# Editing a minibinder against a sigma-70 region 2 protein

The target was the RNA polymerase sigma-70 region 2 domain-containing protein from Exiguobacterium.

Target sequence: MYSDTDLLHQIKRRDPVALERLYDRYEKTLFLLFRRTQVDEALIHSAMTELFRTVWEQPARYPNFQGFILHTLRQLSNKREATPTR

Starting binder: SEDDDREIIRFLKSMFERLVEDGPDEEDLEDLIDVVEDFVESVGDGLAEELRELLDRIRRYYDALRRQ

All structures and binding outcomes were computed from modelled complexes rather than measured.

## M15I+L19Q

In the binder's first helix, Met15 lay against target Gln66, Ile69 and Leu70, and Leu19 against target Gln66 and Leu70. Predicted affinity worsened with M15I+L19Q, so the starting design remained the baseline.

Ile15 no longer reached target Ile69, and Gln19 lost target Gln66, although binder Asp28 gained a salt bridge to target Arg74. A shorter, branched residue beside a more polar one probably covered this patch less well.

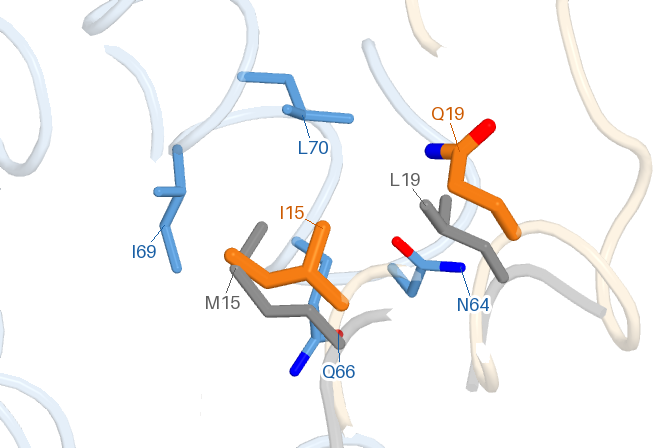
M15I+L19Q beside target Asn64, Gln66, Ile69 and Leu70, with old side chains gray, new ones orange and target residues blue. Each close-up shows one of several predicted models, with close polar atoms joined by dashes; only those that persist from model to model count as bonds in the text.

## D4E+R18K+D28A

Binder Asp4 touched target Leu32, Arg18 touched target Gln66, and Asp28 touched target Leu70. With D4E+R18K+D28A, predicted binding improved, and this variant became the baseline.

Lys18 kept the Gln66 contact and added a salt bridge to target Asp4 and a hydrogen bond to target Tyr26. Glu4 still met target Leu32. Ala28 only grazed target Leu70, which gained binder Asp31 as a neighbor and lost binder Leu19. The lysine's polar contacts may have helped, as may removing a charge at position 28, but the effects were not separated.

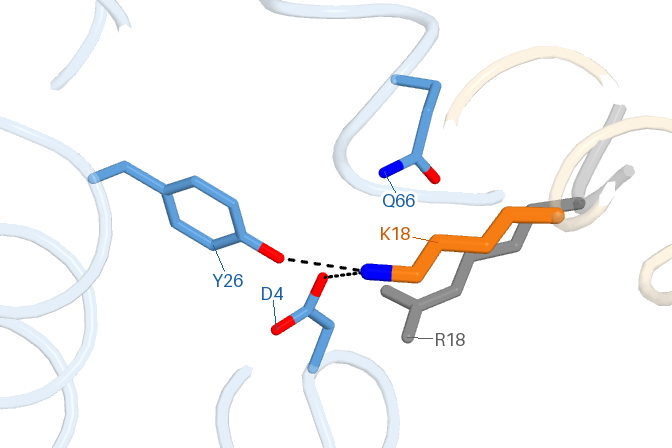
R18K with target Asp4, Tyr26 and Gln66.

## D34E+D38M

In the binder's second helix, Asp34 had no stable partner and Asp38 only brushed target Arg80. Per the model, D34E+D38M probably impaired recognition of the target, and the baseline stood.

Glu34 formed a salt bridge with target Arg74, and Met38 reached target Thr37. However, binder Glu27 lost its own bridge to Arg74, and binder Phe11 lost target Leu30. The new ion pair may merely have replaced an existing one.

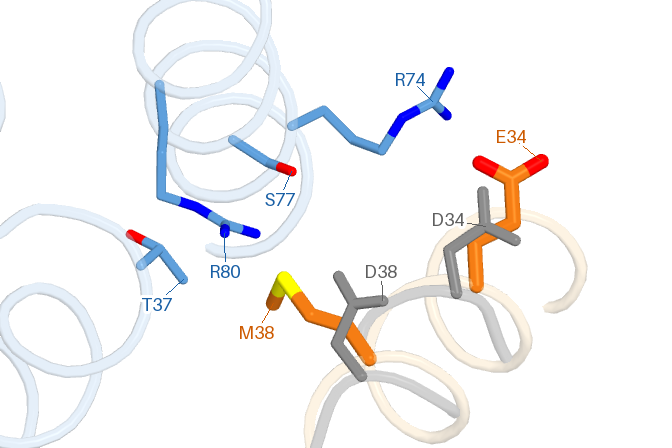
D34E+D38M with target Thr37, Arg74, Ser77 and Arg80.

## D31P+S42N

Binder Asp31 touched target Leu70 and paired with Arg74, while binder Ser42 hydrogen-bonded to target Arg36. In the prediction, D31P+S42N looked like a worse binder than the baseline and was dropped.

Pro31 touched both target residues without a salt bridge, and Arg74 switched from binder Glu27 to Glu30. Asn42 kept only the backbone hydrogen bond. Besides these polar losses, proline may have strained the helix, since it lacks the amide hydrogen that helical bonding uses.

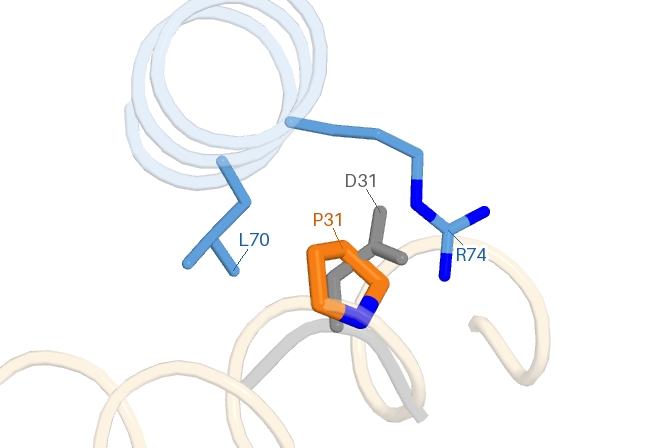
D31P with target Leu70 and Arg74.

## E4F+L12I

Binder Glu4 rested on target Leu32, and binder Leu12 had marginal contact with target Leu33. E4F+L12I was predicted to be strongly affinity-lowering and was discarded.

The variant could not be placed reliably on the target, so no contacts explained the loss. An exposed aromatic ring or a beta-branched residue might have unsettled the first helix.

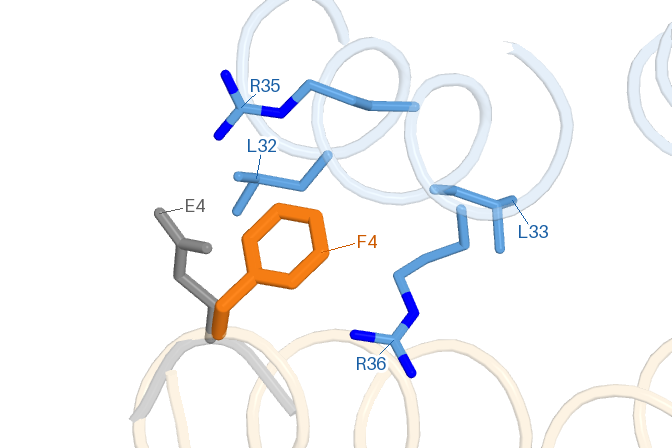
E4F laid onto the baseline's pose, with target Leu32, Leu33, Arg35 and Arg36.

## I8L+M15I+D38M

Binder Ile8 contacted target Leu32, Leu33 and Arg36, Met15 covered target Gln66, Ile69 and Leu70, and Asp38 skimmed target Arg80. Assessed for target binding, I8L+M15I+D38M was computed to bind far less strongly than the baseline, which was retained.

Leu8 kept only target Leu33, Ile15 lost target Ile69, and Met38 met target Thr37 and Ser77. Binder Lys18 also lost its salt bridge and hydrogen bond, and binder Leu19 left target Gln66. Losses along the first helix probably outweighed the added contacts on the second.

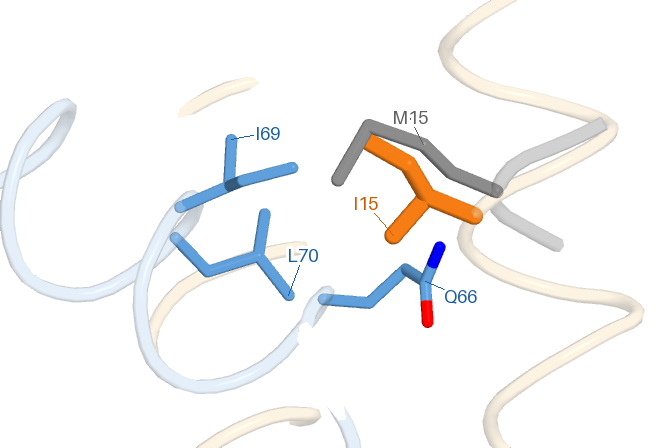
M15I with target Gln66, Ile69 and Leu70.

## E4D+F11Y

Binder Glu4 touched target Leu32, while Phe11 sat among target Tyr26, Thr29, Leu30, Leu33 and Ile69. Modelled affinity worsened sharply with E4D+F11Y, and neither edit was kept.

Binder Asp4 retained its contact, and Tyr11 lost only target Leu30, a small change for so large a drop. Placing a hydroxyl in a mostly nonpolar site may have been costly, though the shorter acid at position 4 could also have contributed.

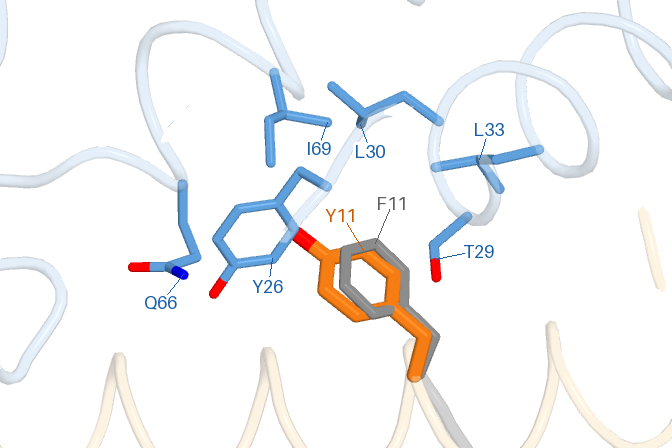
F11Y with target Tyr26, Thr29, Leu30, Leu33, Gln66 and Ile69.

## L32F+S42P

The binder's own Leu32 leaned on target Leu70, and its Ser42 hydrogen-bonded to target Arg36. With L32F+S42P, predicted binding weakened, leaving the baseline unchanged.

Phe32 still touched Leu70, which gained binder Leu19 and lost binder Asp31, while binder Phe11 lost target Leu30. Pro42 scarcely reached Arg36 and made no hydrogen bonds to it, a plausible source of the decline.

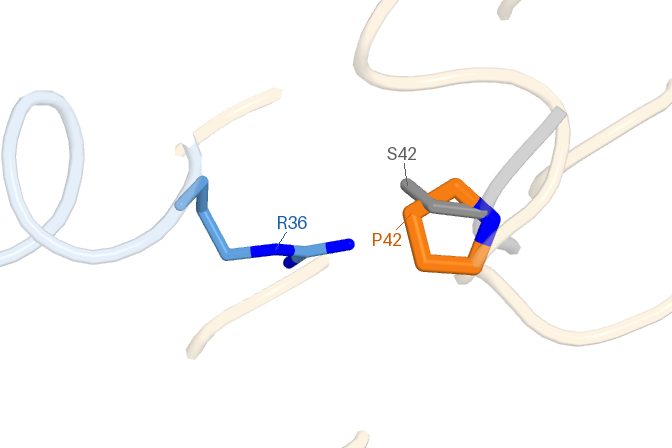
S42P with target Arg36.

## I8L+D31L

Binder Ile8 lay against target Leu32, Leu33 and Arg36, and Asp31 touched target Leu70 while forming a salt bridge with Arg74. Per the model, I8L+D31L probably enhanced recognition of the target, and it became the baseline.

Leu8 kept the same partners. Leu31 gave up the bridge but rested on target Leu70, His71 and Arg74. Binder Glu27 also reached His71, while binder Phe11 lost target Leu30 and Ile69. Leucine may have suited this patch because arginine offers a hydrocarbon stem as well as a charge, though D31L was not tested alone.

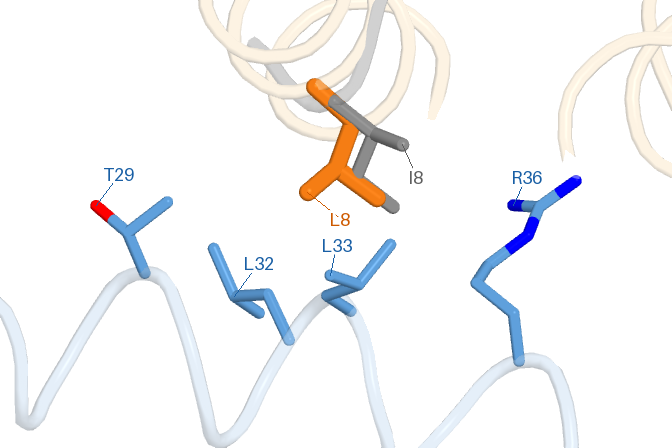
I8L with target Thr29, Leu32, Leu33 and Arg36.

## M15I+D25T+D38M

Binder Met15 spanned target Gln66, Ile69 and Leu70, Asp25 in the binder's loop touched target Pro63, and binder Asp38 had no consistent partner. M15I+D25T+D38M looked like a worse binder than the baseline in the model and was set aside.

Ile15 again fell short of Ile69, and Thr25 made no lasting contact. Met38 reached target Thr37, and binder Phe11 and Phe39 gained target Leu30 and Leu33, respectively, but these additions apparently did not compensate.

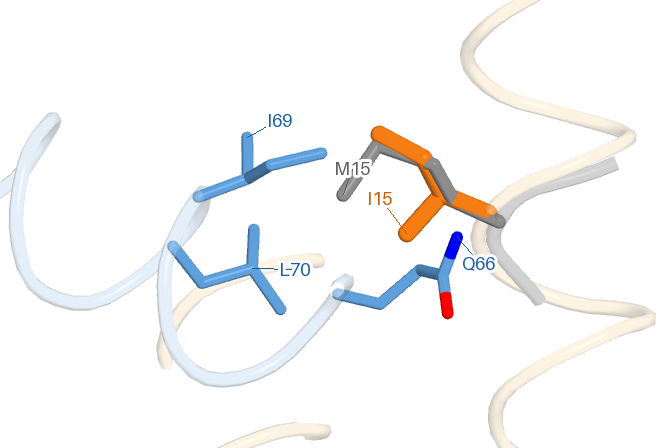
M15I beside target Gln66, Ile69 and Leu70.

## F11A+L12V

Binder Phe11 contacted target Tyr26, Thr29 and Leu33, and binder Leu12 grazed that same Leu33. F11A+L12V was predicted to be affinity-enhancing and was carried forward as the baseline.

Ala11 touched only Leu33, and Val12 had no stable target contact. Binder Glu7 took over target Leu32 from binder Glu4 and Leu8, and binder Phe39 replaced Leu8 on Leu33. The contacts did not readily explain the gain, though smaller side chains may have let the helices settle differently.

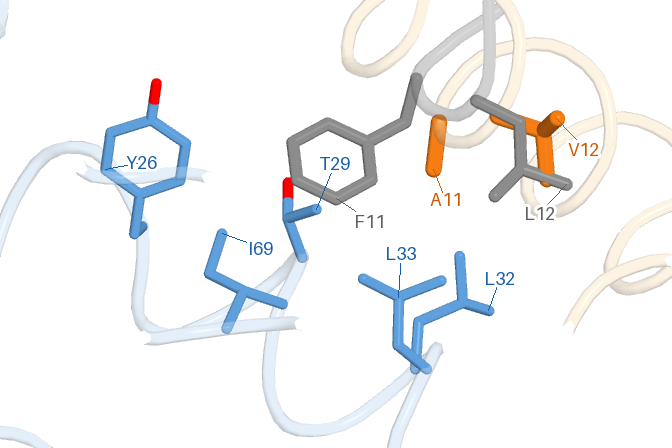
F11A+L12V with target Tyr26, Thr29, Leu32, Leu33 and Ile69.

## L8D+M15I+S42Y

Binder Leu8 rested on target Arg36, binder Ser42 hydrogen-bonded to it, and Met15 covered target Gln66, Ile69 and Leu70. When binding was assessed, L8D+M15I+S42Y was expected to bind far less strongly than the baseline and was rejected.

No dependable bound arrangement emerged. A charge at a packing position, a shorter residue at 15 and a bulky ring in place of serine could each have contributed.

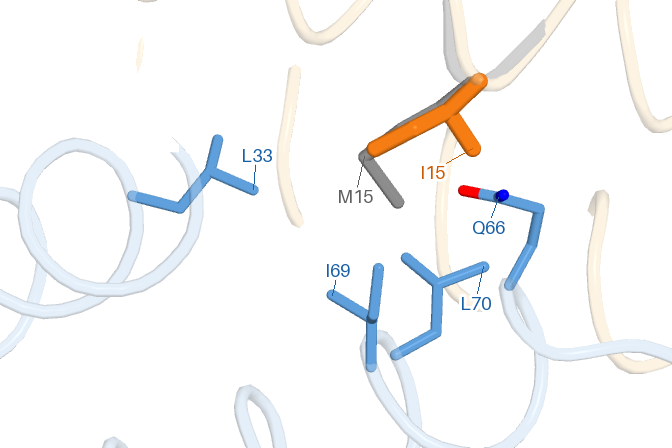
M15I laid onto the baseline's pose, with target Leu33, Gln66, Ile69 and Leu70.

## E7H+F39I

Binder Glu7 touched target Leu32, and Phe39 lay across target Leu33 and Arg36. Computed affinity worsened with E7H+F39I, so the baseline stayed.

His7 kept Leu32 and added packing and a hydrogen bond with target Thr29, and binder Glu4, Leu8 and Lys18 regained earlier contacts. Ile39, however, only brushed Leu33. Losing the ring's reach or the negative charge at position 7 may have outweighed those gains.

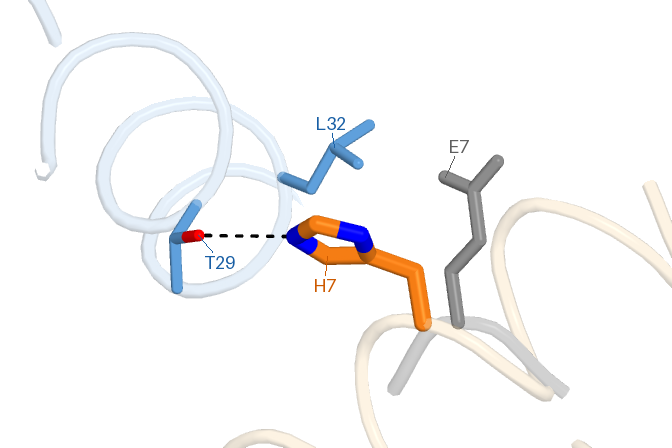
E7H with target Thr29 and Leu32.

## D22L+E27L

Binder Asp22 lightly touched target Thr5 and Asn64, and Glu27 rested on target His71. With D22L+E27L, predicted binding weakened greatly, and the variant was dropped.

Its position on the target was too uncertain to read contacts from. These acids flanking the binder's loop may have supported its shape or its attraction to nearby positive charge.

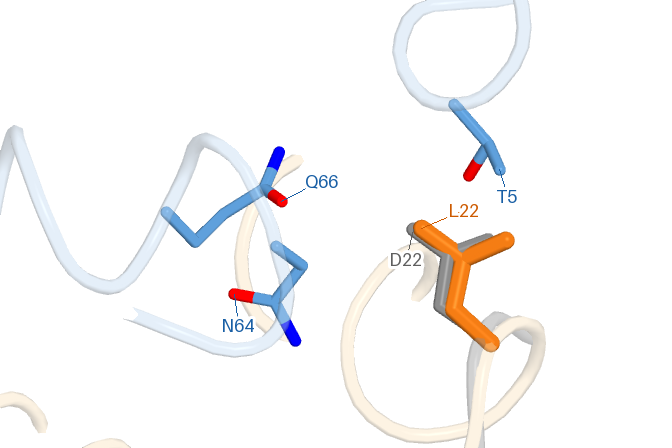
D22L with target Thr5, Asn64 and Gln66.

## E7H+L31N

Binder Glu7 met target Leu32, while Leu31 covered target Leu70, His71 and Arg74. Per the model, E7H+L31N probably impaired recognition severely, and it was not adopted.

His7 traded Leu32 for a hydrogen bond to target Thr29, as binder Glu4 and Leu8 regained contacts nearby. Asn31 hydrogen-bonded to Arg74 but lost His71. This fitted a preference for leucine over a small polar residue at position 31, although E7H could have shared the blame.

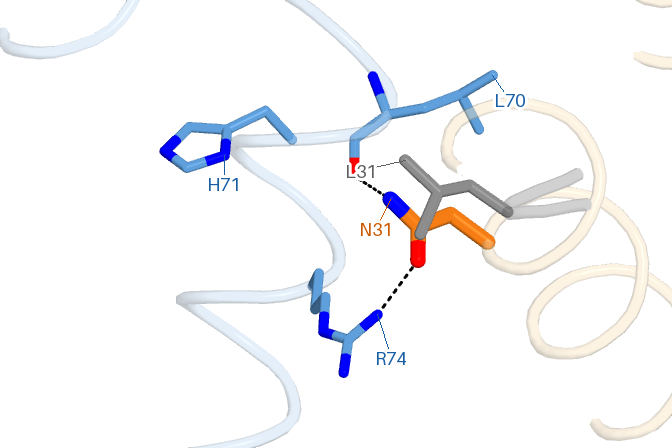
L31N with target Leu70, His71 and Arg74.

## D3E+K18M

Binder Asp3 had no regular target contact, whereas Lys18 formed a salt bridge with target Asp4 and touched target Gln66. As modelled, D3E+K18M looked like a much worse binder than the baseline and was discarded.

Glu3 stayed off the interface, and Met18 kept only Gln66. Methionine resembles lysine in length but has no charge, so the missing salt bridge was the likelier cause.

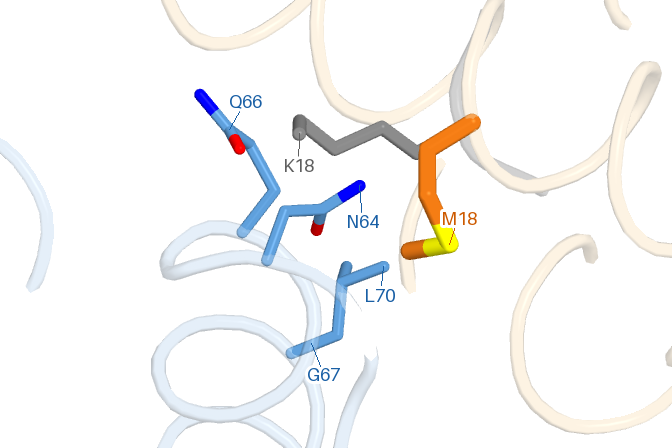
K18M, with the old binder laid onto the new pose, beside target Asn64, Gln66, Gly67 and Leu70.

## E7Y+L32V

Binder Glu7 touched target Leu32, and binder Leu32 touched target Leu70. E7Y+L32V was classed as strongly affinity-lowering in the prediction, and the baseline held.

Tyr7 kept its neighbor and hydrogen-bonded to target Thr29, and Val32 still reached Leu70. Binder Glu4 and Leu8 regained contacts, but binder Phe39 lost target Leu33. The contacts poorly explained so large a drop; the lost charge or looser packing around the smaller valine may have mattered.

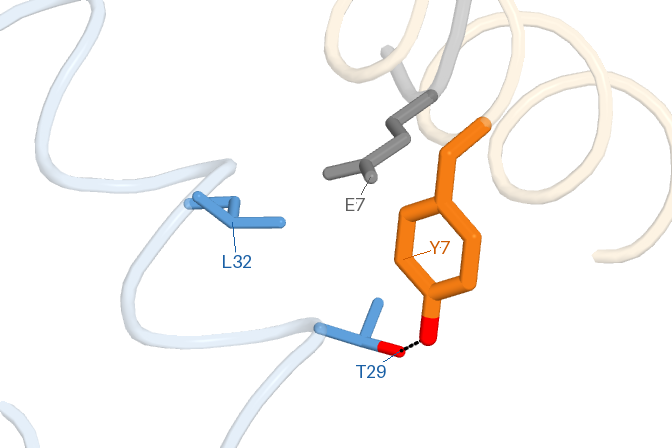
E7Y with target Thr29 and Leu32.

## K18R+F39A

Binder Lys18 engaged target Asp4 and Gln66, and Phe39 covered target Leu33 and Arg36. Assessed against the target, K18R+F39A was predicted to bind far less strongly than the baseline and was not kept.

Arg18 touched Gln66 but made no salt bridge despite its charge. Ala39 lost steady contact with the target, and binder Ser42 lost its backbone hydrogen bond to Arg36. The edits probably loosened separate parts of the interface at once.

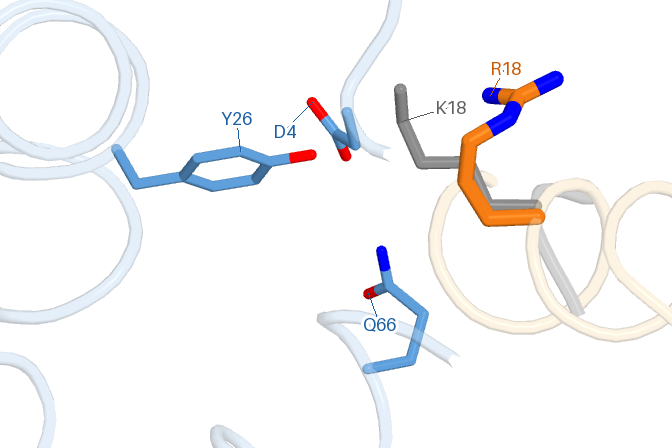
K18R with target Asp4, Tyr26 and Gln66.

## The resulting design

The best design was the baseline established by F11A+L12V. It carried D4E+I8L+F11A+L12V+R18K+D28A+D31L, had a confidently modelled interface, and was predicted to bind far better than the start.

Final binder: SEDEDRELIRAVKSMFEKLVEDGPDEEALELLIDVVEDFVESVGDGLAEELRELLDRIRRYYDALRRQ

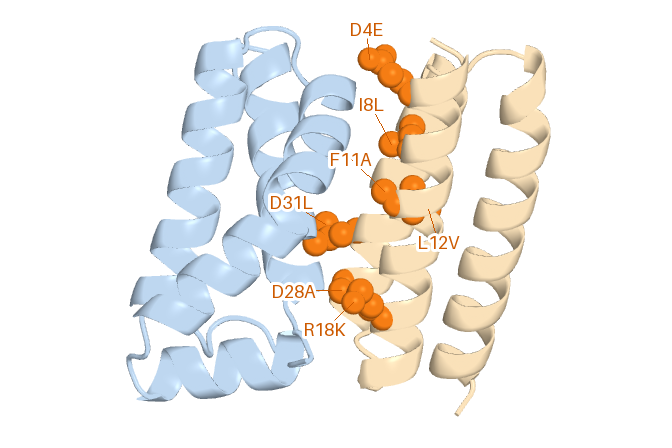
The final complex, with the target pale blue, the binder pale orange and side chains that differ from the start as orange spheres.

## What the predictions favored

Because edits always came in groups, preferences at single positions remained inferences. The predictions favored nonpolar cover around target Leu70: a long, flexible Met15 reaching target Ile69, Leu31 extending to target His71 and Arg74, and binder Leu19, Leu32 and Val35 alongside. Around target Leu33 and Arg36, they favored the binder's aromatic Phe39, aliphatic Leu8 and hydrogen-bonding Ser42, with a small Ala11 accompanied by Val12.

Complementary charges bordered these patches. Binder Lys18 paired with target Asp4, binder Glu4 with target Arg35, and binder Asp5 with target Arg36.

The predictions disfavored variants with proline in the second helix, isoleucine at binder position 15, methionine at 38, tyrosine at 11, smaller residues at 39, or replacements for Lys18, Ser42 or the acids at 7, 22 and 27. They also gave no reason to chase extra contacts for their own sake, since several variants gained hydrogen bonds or salt bridges and still lost predicted affinity.